Nanobody design against a Paraburkholderia mechanosensitive channel protein

The target is a mechanosensitive ion channel family protein from Paraburkholderia, possibly a single domain of it. Its site is mostly helical, mixing exposed hydrophobic side chains with several aspartates, and includes a short loop. The binder is a 112-residue nanobody, numbered sequentially like the target rather than by an antibody scheme.

Target sequence: MINYSSGGTQRIEVEVELAERKDVDAAIGELKKLIADDPRVLSGATLAPVVTVAGYPDDGGATLRIAAWVRTPDVPLAGGDLQAHAQAALEQAGCPVAA

Starting nanobody: EVQLVESGGGLVQAGGSLRLSCVASGIISKFKFSAWYRQPPGNERDWVATIIGSRRYYADSVKGRFTVSRDNAKNTLYLQMNSLEPEDTATYYCWDLENKIWGQGTLVTVSS

Computed backbone of the complex, before any changes:
């Protein structure tokens, strides 16, 4: 099976677990700043990244999802380090991440 | 043409410090989005630290001990490593996203 990606882009999704629901709006803002600074994340009209609430677990936190398009060669690193960057960014902004 | 050259690795005792340098040659690099990774012996390459513009991010395992910085006048990315532990033993690589290039690596060995 050959994995084709027309135009050389692929969609990645990264989830981050927020410890407290009260931080959702601030956390979304911080993740948008992170994404805006990442030149791997494409920002065209049809490929715009999004940050959404994916769910509210029973533990009182929130699940945030980053969906973004990157060029195919960037997929291996971007998937892993975007999640790590997101967790670090939220902690640094005072939006604790759930263990 | 464009190369990343790491230096500053070596043998150090636990609790010690090292400063790694990553020099870009062949062009003037802005290091707008750059990172350090490490590969412990027999393991996969792990993310260590990233600098994006004026912001810095760290893996939990190095937070508070390592500091990433850059000096644009010297075309150099730095990793200051303090309070080193044997678990920090690895080959350290710098990565520059704009040019999508890796350095060749510098070995850090931390003895107990």
């Amino acid at each position: 099976m050959i994995n084709y990606s027309s135009g050389g882009t692929q969609r990645i999704e990264v989830e981050v677990e927020l410890a407290e629901r009260k931080d959702v709006d601030a956390a979304i803002g911080e993740l948008k700043k992170l994404i805006a600074d990442d030149p791997r994340v494409l920002s065209g009209a049809t490929l715009a990244p999004v940050v959404t609430v994916a769910g509210y677990p029973d533990d009182g936190g929130a699940t945030l999802r980053i969906a973004a398009w990157v060029r195919t060669p960037d997929v291996p690193l971007a998937g892993g380090d975007l999640q790590a960057h997101a967790q670090a960014a939220l902690e640094q902004a005072g939006c604790p991440v759930a263990a | 043409e464009v190369q990343l050259v790491e230096s500053g690795g070596g043998l150090v005792q636990a609790g010690g410090s090292l400063r790694l340098s990553c020099v870009a040659s062949g062009i003037i690099s802005k290091f707008k989005f750059s990172a350090w990774y490490r590969q412990p012996p027999g393991n996969e390459r792990d993310w260590v630290a990233t600098i994006i513009g004026s912001r810095r991010y760290y893996a939990d395992s190095v937070k508070g001990r390592f500091t990433v910085s850059r000096d644009n006048a010297k075309n150099t990315l730095y990793l200051q490593m303090n309070s080193l532990e044997p678990e920090d033993t690895a080959t350290y690589y710098c990565w520059d996203l704009e040019n999508k290039i890796w350095g060749q690596g510098t070995l850090v060995t931390v003895s107990s």

On the target, a helical stretch carrying K33, L34 and D37 leads into the loop D38, P39 and R40. Further along come R71 in a strand, then helical positions including P73, D74, L77, D81, A84, H85, A88, A89 and Q92. All structures and binding effects here are computed, and however plausible, none is measured. Each candidate adds mutations to the running best, initially the starting nanobody, and is compared with it.

The first candidate combines Y57→K in CDR2 with L97→I in CDR3, and predicted affinity is lower. The binder's Y57 lies against target L34, A88 and A89, while its L97 rests on target P39 and R40. The variant cannot be placed reliably. Lysine seems a poor substitute for a ring on that nonpolar patch, but either mutation could be responsible. Both are dropped.

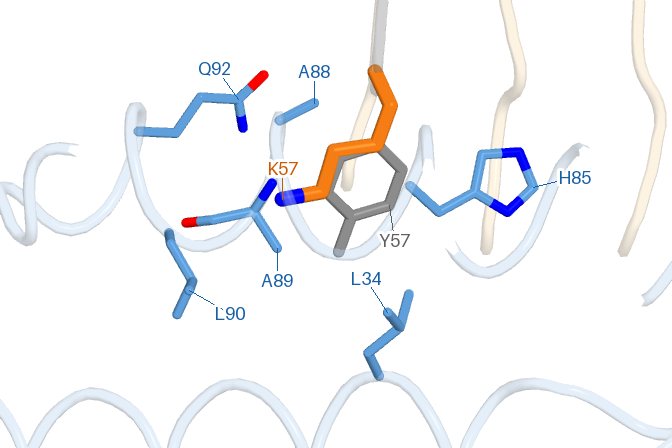
Y57→K overlaid on the earlier pose near target L34, A88 and A89, with the old side chain gray, the new one orange and target residues blue. The close-ups each come from a single predicted structure, whose polar contacts are dashed; a bond that most other predictions lack is treated as absent in the text.

Together, F33→D, T50→Q, R55→L and K100→V score below the starting design and leave the binding pose uncertain. Originally, F33 in CDR1 covers the target's D38 to R40 loop and H85, and T50 hydrogen-bonds to H85. Binder R55 and K100 form salt bridges with target D37 and D74. Removing both positive charges and adding an aspartate plausibly suits this acidic surface badly.

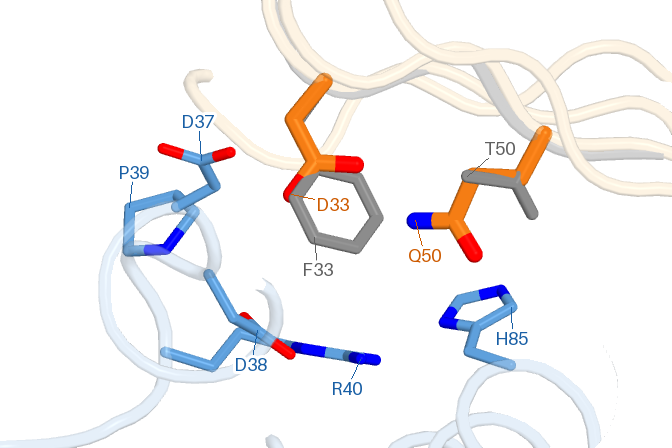
F33→D and T50→Q overlaid on the earlier pose, with target D38, P39, R40 and H85.

K100→R, alone in CDR3, makes the modelled interaction stronger. Both lysine and arginine form a salt bridge with target D74, so the partner is unchanged. Arginine's broad guanidinium group may meet the carboxylate with better geometry. This becomes the running best.

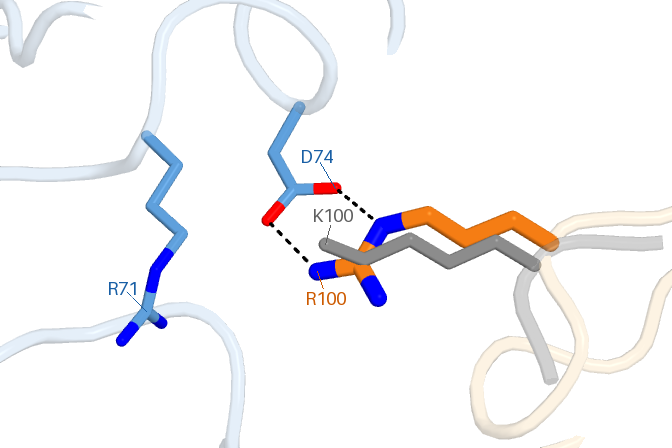
K100→R with target R71 and D74.

With I52→D, Y57→K, W95→N and L97→V, predicted affinity is much lower, and no dependable pose emerges. In the running best, I52 touches target D37, W95 leans on target L77, and Y57 and L97 hold their original contacts. The set strips away much nonpolar surface and could put an aspartate against D37, though the separate costs are unknown. It is discarded.

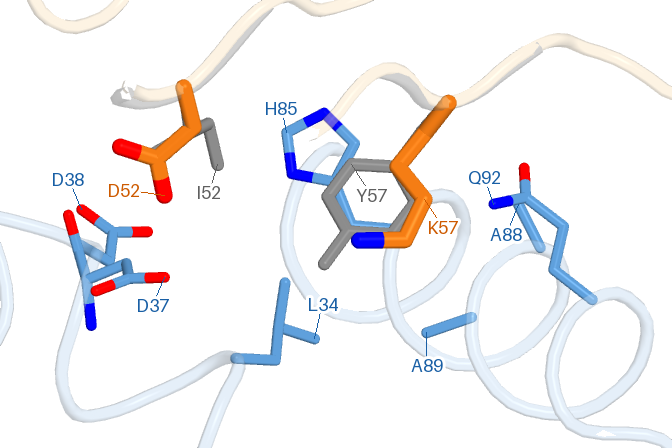
Y57→K and I52→D overlaid on the earlier pose, with target L34, D37, A88 and A89.

Under F33→L, I52→V, L97→G and R100→I, the modelled interface deteriorates sharply. The binder's side chains facing target D37 through R40 all shrink, and isoleucine cannot pair with target D74. Reduced coverage and lost charge may both contribute, but the new pose is too uncertain to tell.

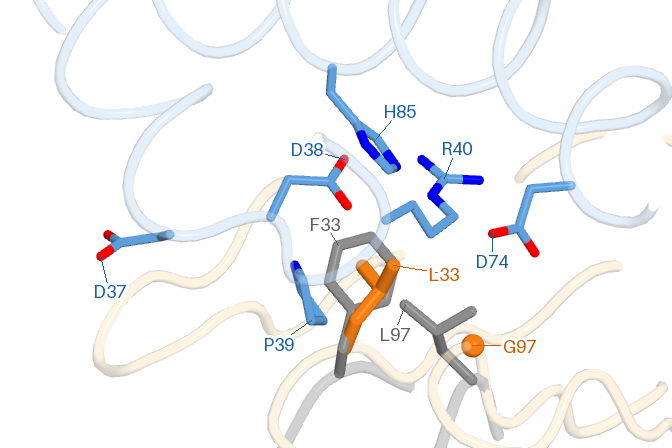
F33→L and L97→G with target D38, P39 and R40.

The next candidate carries F33→M, R55→T, Y58→L and R100→K, and scores far below the running best, again without a trustworthy pose. It gives up the ring over the target's P39 loop and the arginine that pairs with D37, and undoes the favorable change at binder position 100. Y58 only grazes target A88 and Q92, so its replacement is a less obvious cause.

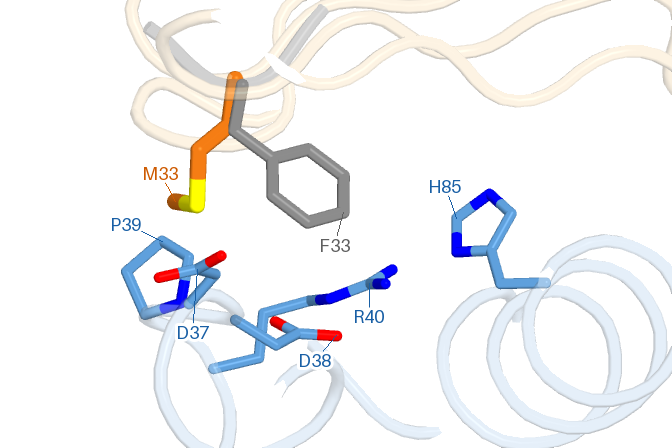
F33→M overlaid on the earlier pose, with target D38, P39, R40 and H85.

Three CDR2 mutations, R55→Q, R56→H and Y58→R, are expected to hurt. R55 rests against target K33 and forms a salt bridge with D37, whereas glutamine just brushes D37. Position 56 keeps its backbone hydrogen bond to target Q92, and position 58 stays marginal. The lost salt bridge is the likeliest explanation, although it is not tested alone. The R100 design remains the running best.

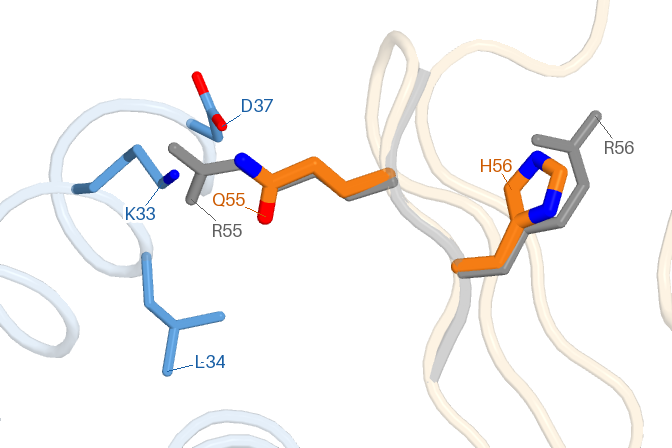
R55→Q and R56→H with target K33, L34 and D37.

With I52→L and S54→D, also in CDR2, the modelled interface improves. Leucine touches target D37 just as isoleucine does, and neither serine nor aspartate at 54 makes lasting contact with the target. The contacts do not explain the gain. Both mutations are carried forward.

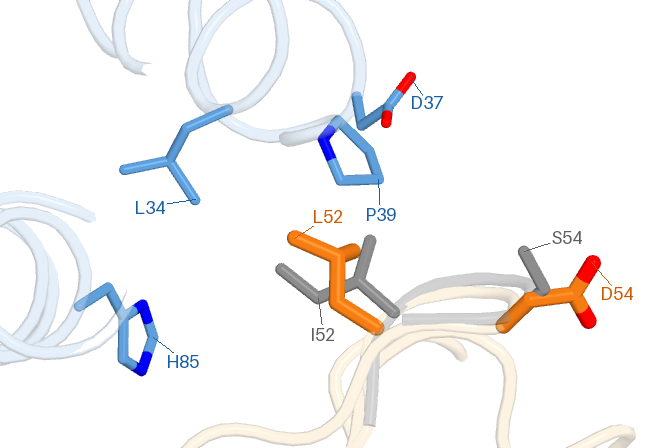
I52→L and S54→D with target L34, D37, P39 and H85.

K30→D, F33→Y, R56→I and E98→Q together give higher predicted affinity. Y33 keeps target P39 but gives up the phenylalanine's other contacts. Q98 now reaches P39, which the glutamate did not, while L97 leaves it. I56 only skims target Q92, and position 30 stays out of contact. Elsewhere, binder W47 gains a hydrogen bond to target H85, and R100 settles against P73 and D74. The benefit may come from this resettling and cannot be assigned to one mutation. All four are kept.

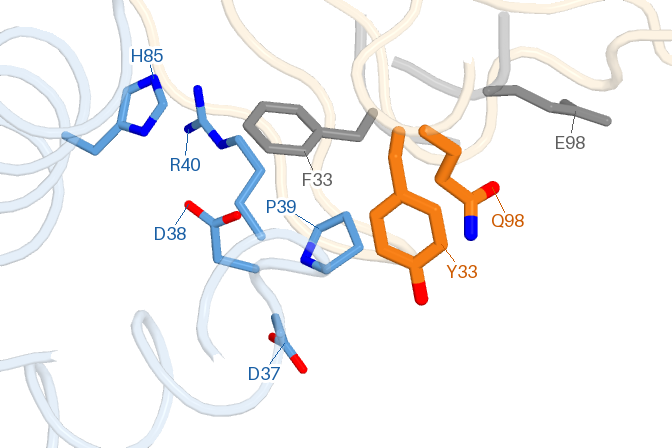
F33→Y and E98→Q with target D38, P39, R40 and H85.

S29→Y in CDR1 scores above the running best and is retained. Neither side chain touches the target consistently, so no direct contact accounts for the result. An effect on the shape of the loop is possible but not shown.

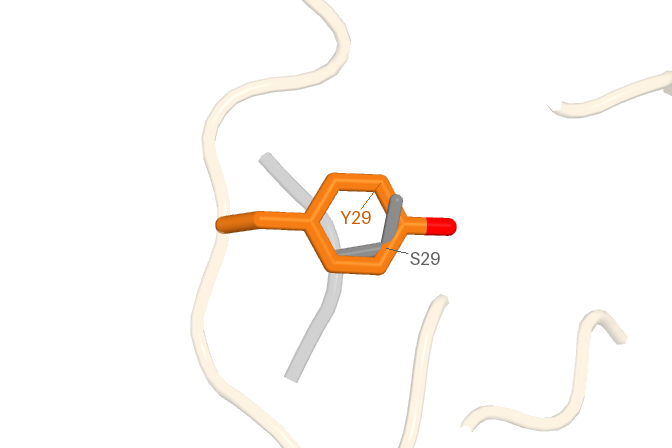
S29→Y, with no target residue near enough to be drawn.

R100→I makes the modelled interaction much weaker. Arginine lies along target P73 and D74 and forms a salt bridge with D74, despite the nearby positive charge of target R71. Isoleucine keeps only P73. Binder Y37 and L97 pick up contact with target D81 and P39 respectively, without making up the loss. This single mutation suggests that the charge pair is worth more than relief from R71.

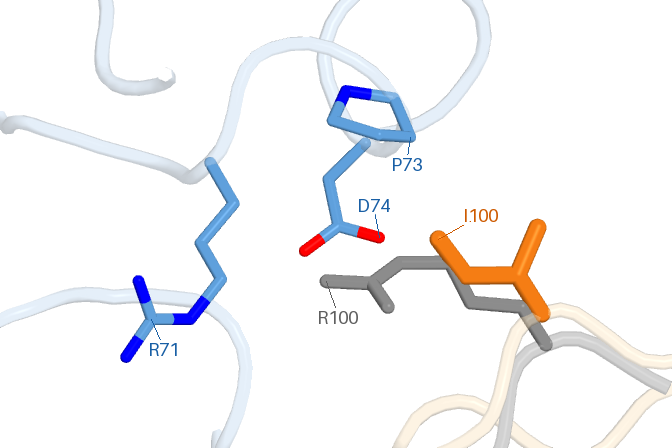
R100→I with target R71, P73 and D74.

For Y33→G, L52→Q, I56→L and Y58→N, predicted affinity is far lower and the pose is unresolved. Glycine removes the ring resting on target P39, and glutamine replaces a leucine that now sits against D38. These seem more consequential than the changes near target Q92, where I56 bonds through its backbone and Y58 hardly reaches. None is kept.

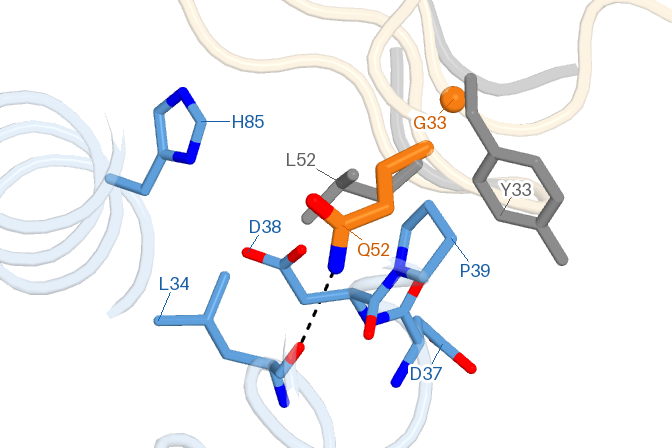
L52→Q and Y33→G with target D37, D38 and P39.

R100→P scores below the running best. Proline makes no sustained target contact, losing both P73 and the D74 salt bridge, while binder Y37 and L97 gain the same contacts as with isoleucine. This again points to the value of the charge pair, although the contacts do not explain why proline costs less than isoleucine. R100 stays.

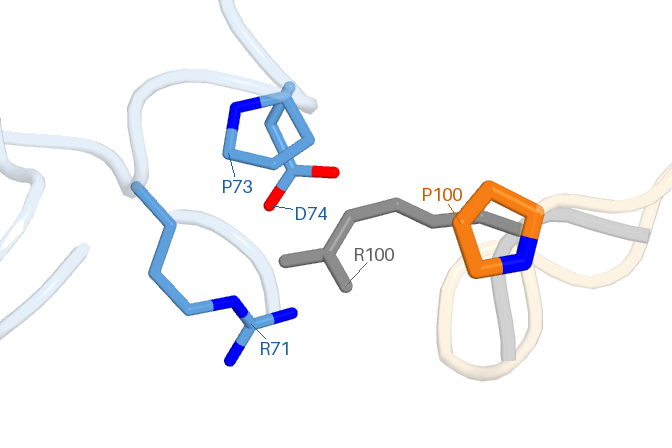
R100→P with target R71, P73 and D74.

Y33→V, Y58→W and R100→Y are expected to hurt greatly. V33 still touches target P39, and W58 adds a backbone hydrogen bond to Q92. Y100 lies against target D74 and hydrogen-bonds to its backbone, but offers no charge. The binder also loses the W47 hydrogen bond to H85 and the W102 contact with L77. The new bonds apparently cannot offset these losses, and the set is dropped.

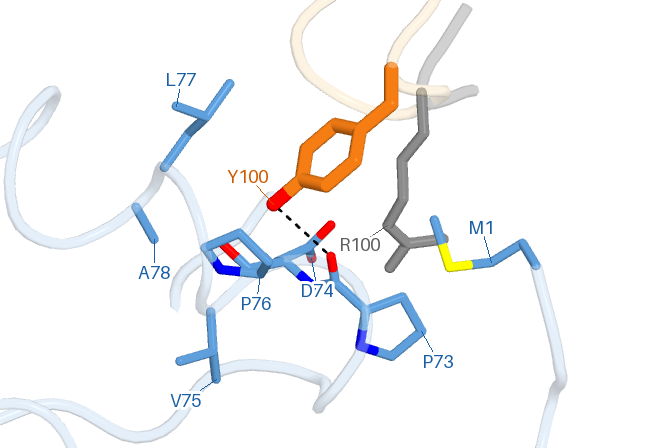
R100→Y with target P73, D74 and L77.

When Y57→Q is paired with Y58→F, the modelled interaction gets far weaker and no reliable pose is found. Y57 covers target L34, A88 and A89, whereas Y58 is peripheral and loses only a hydroxyl. The smaller, polar glutamine is therefore the more likely cause, consistent with the earlier candidates carrying lysine at 57.

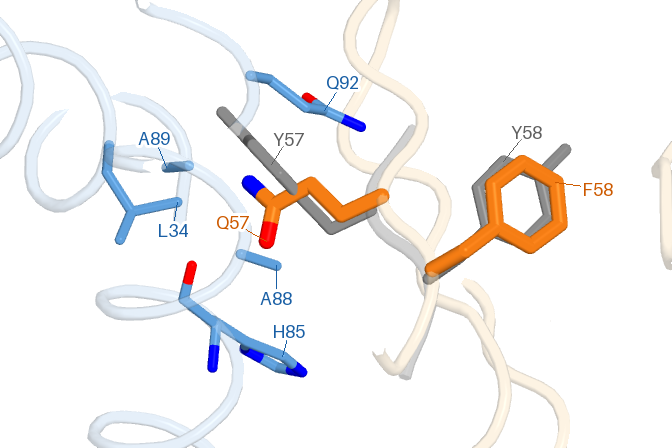
Y57→Q and Y58→F overlaid on the earlier pose, with target L34, A88, A89 and Q92.

I56→V, Y58→N and W95→H raise predicted affinity. V56 preserves the backbone hydrogen bond to target Q92, and N58 is as marginal as the tyrosine. H95 makes less contact with target L77 than tryptophan does, while binder Y37 gains contact with D81. Smaller side chains may let the framework sit more snugly, though no mutation is isolated. This is the new running best.

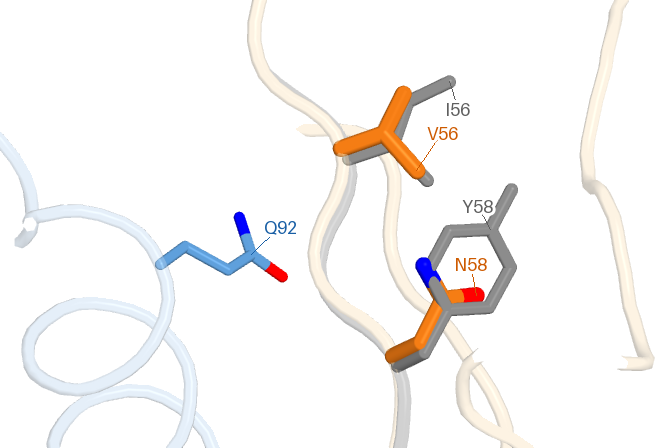
Y58→N and I56→V with target Q92.

L97→E in CDR3 leaves predicted affinity much lower. Glutamate retains leucine's contact with target R40 and adds a salt bridge to it, but also comes close to the negative D81. Binder Y37 loses its contact with L77, and R100 is no longer near R71. Repulsion and the cost of burying a charge plausibly outweigh the new pair, so L97 stays.

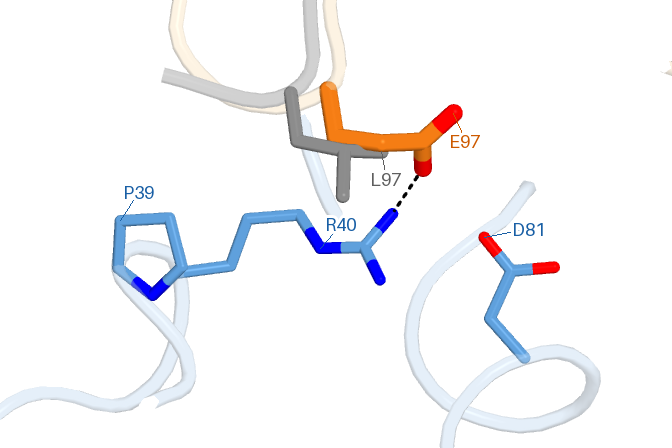
L97→E with target P39, R40 and D81.

The best design overall carries S29→Y, K30→D, F33→Y, I52→L, S54→D, R56→V, Y58→N, W95→H, E98→Q and K100→R. Its predicted affinity is far higher than that of the start, and its interface is modelled with confidence.

Final nanobody: EVQLVESGGGLVQAGGSLRLSCVASGIIYDFKYSAWYRQPPGNERDWVATILGDRVYNADSVKGRFTVSRDNAKNTLYLQMNSLEPEDTATYYCHDLQNRIWGQGTLVTVSS

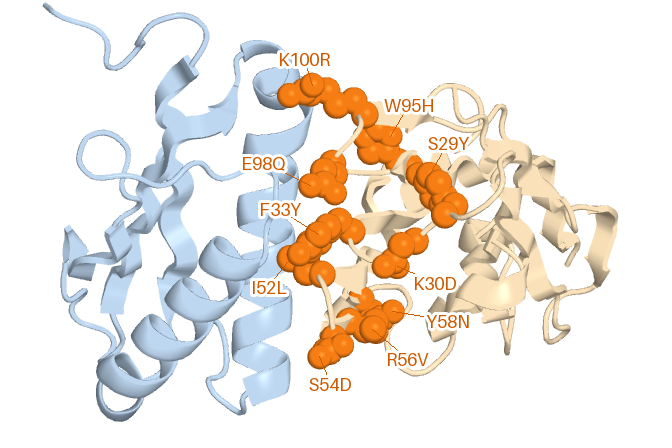
The final complex, with the target pale blue, the binder pale orange and side chains that differ from the start as orange spheres.

The predictions favor positive side chains facing the target's D74 and D37. Arginine at binder position 100 has the clearest support, scoring above lysine, isoleucine and proline. R55 pairs with D37 and bonds to the backbone of K33, though its replacements are tested only alongside other mutations.

Between these charges, the models favor aromatic and nonpolar cover: Y57 over target L34, A88 and A89, a ring at 33 on P39, and leucines at 52 against D37 and D38 and at 97 against R40. Of these, only position 97 is tested alone. Binder Y37 and W102 cover target L77, Y37 hydrogen-bonds to D81, and W47 and T50 hydrogen-bond to H85. The three framework aromatics are never mutated, so their importance is inferred from contacts. Positions 56, 58 and 95 can take smaller side chains.

The changes to avoid, on these predictions, are removing the positive charge at 100 or 55, putting lysine or glutamine at 57, and losing the ring at 33. Glutamate at 97 is also disfavored: it gains a salt bridge with target R40, but sits beside D81.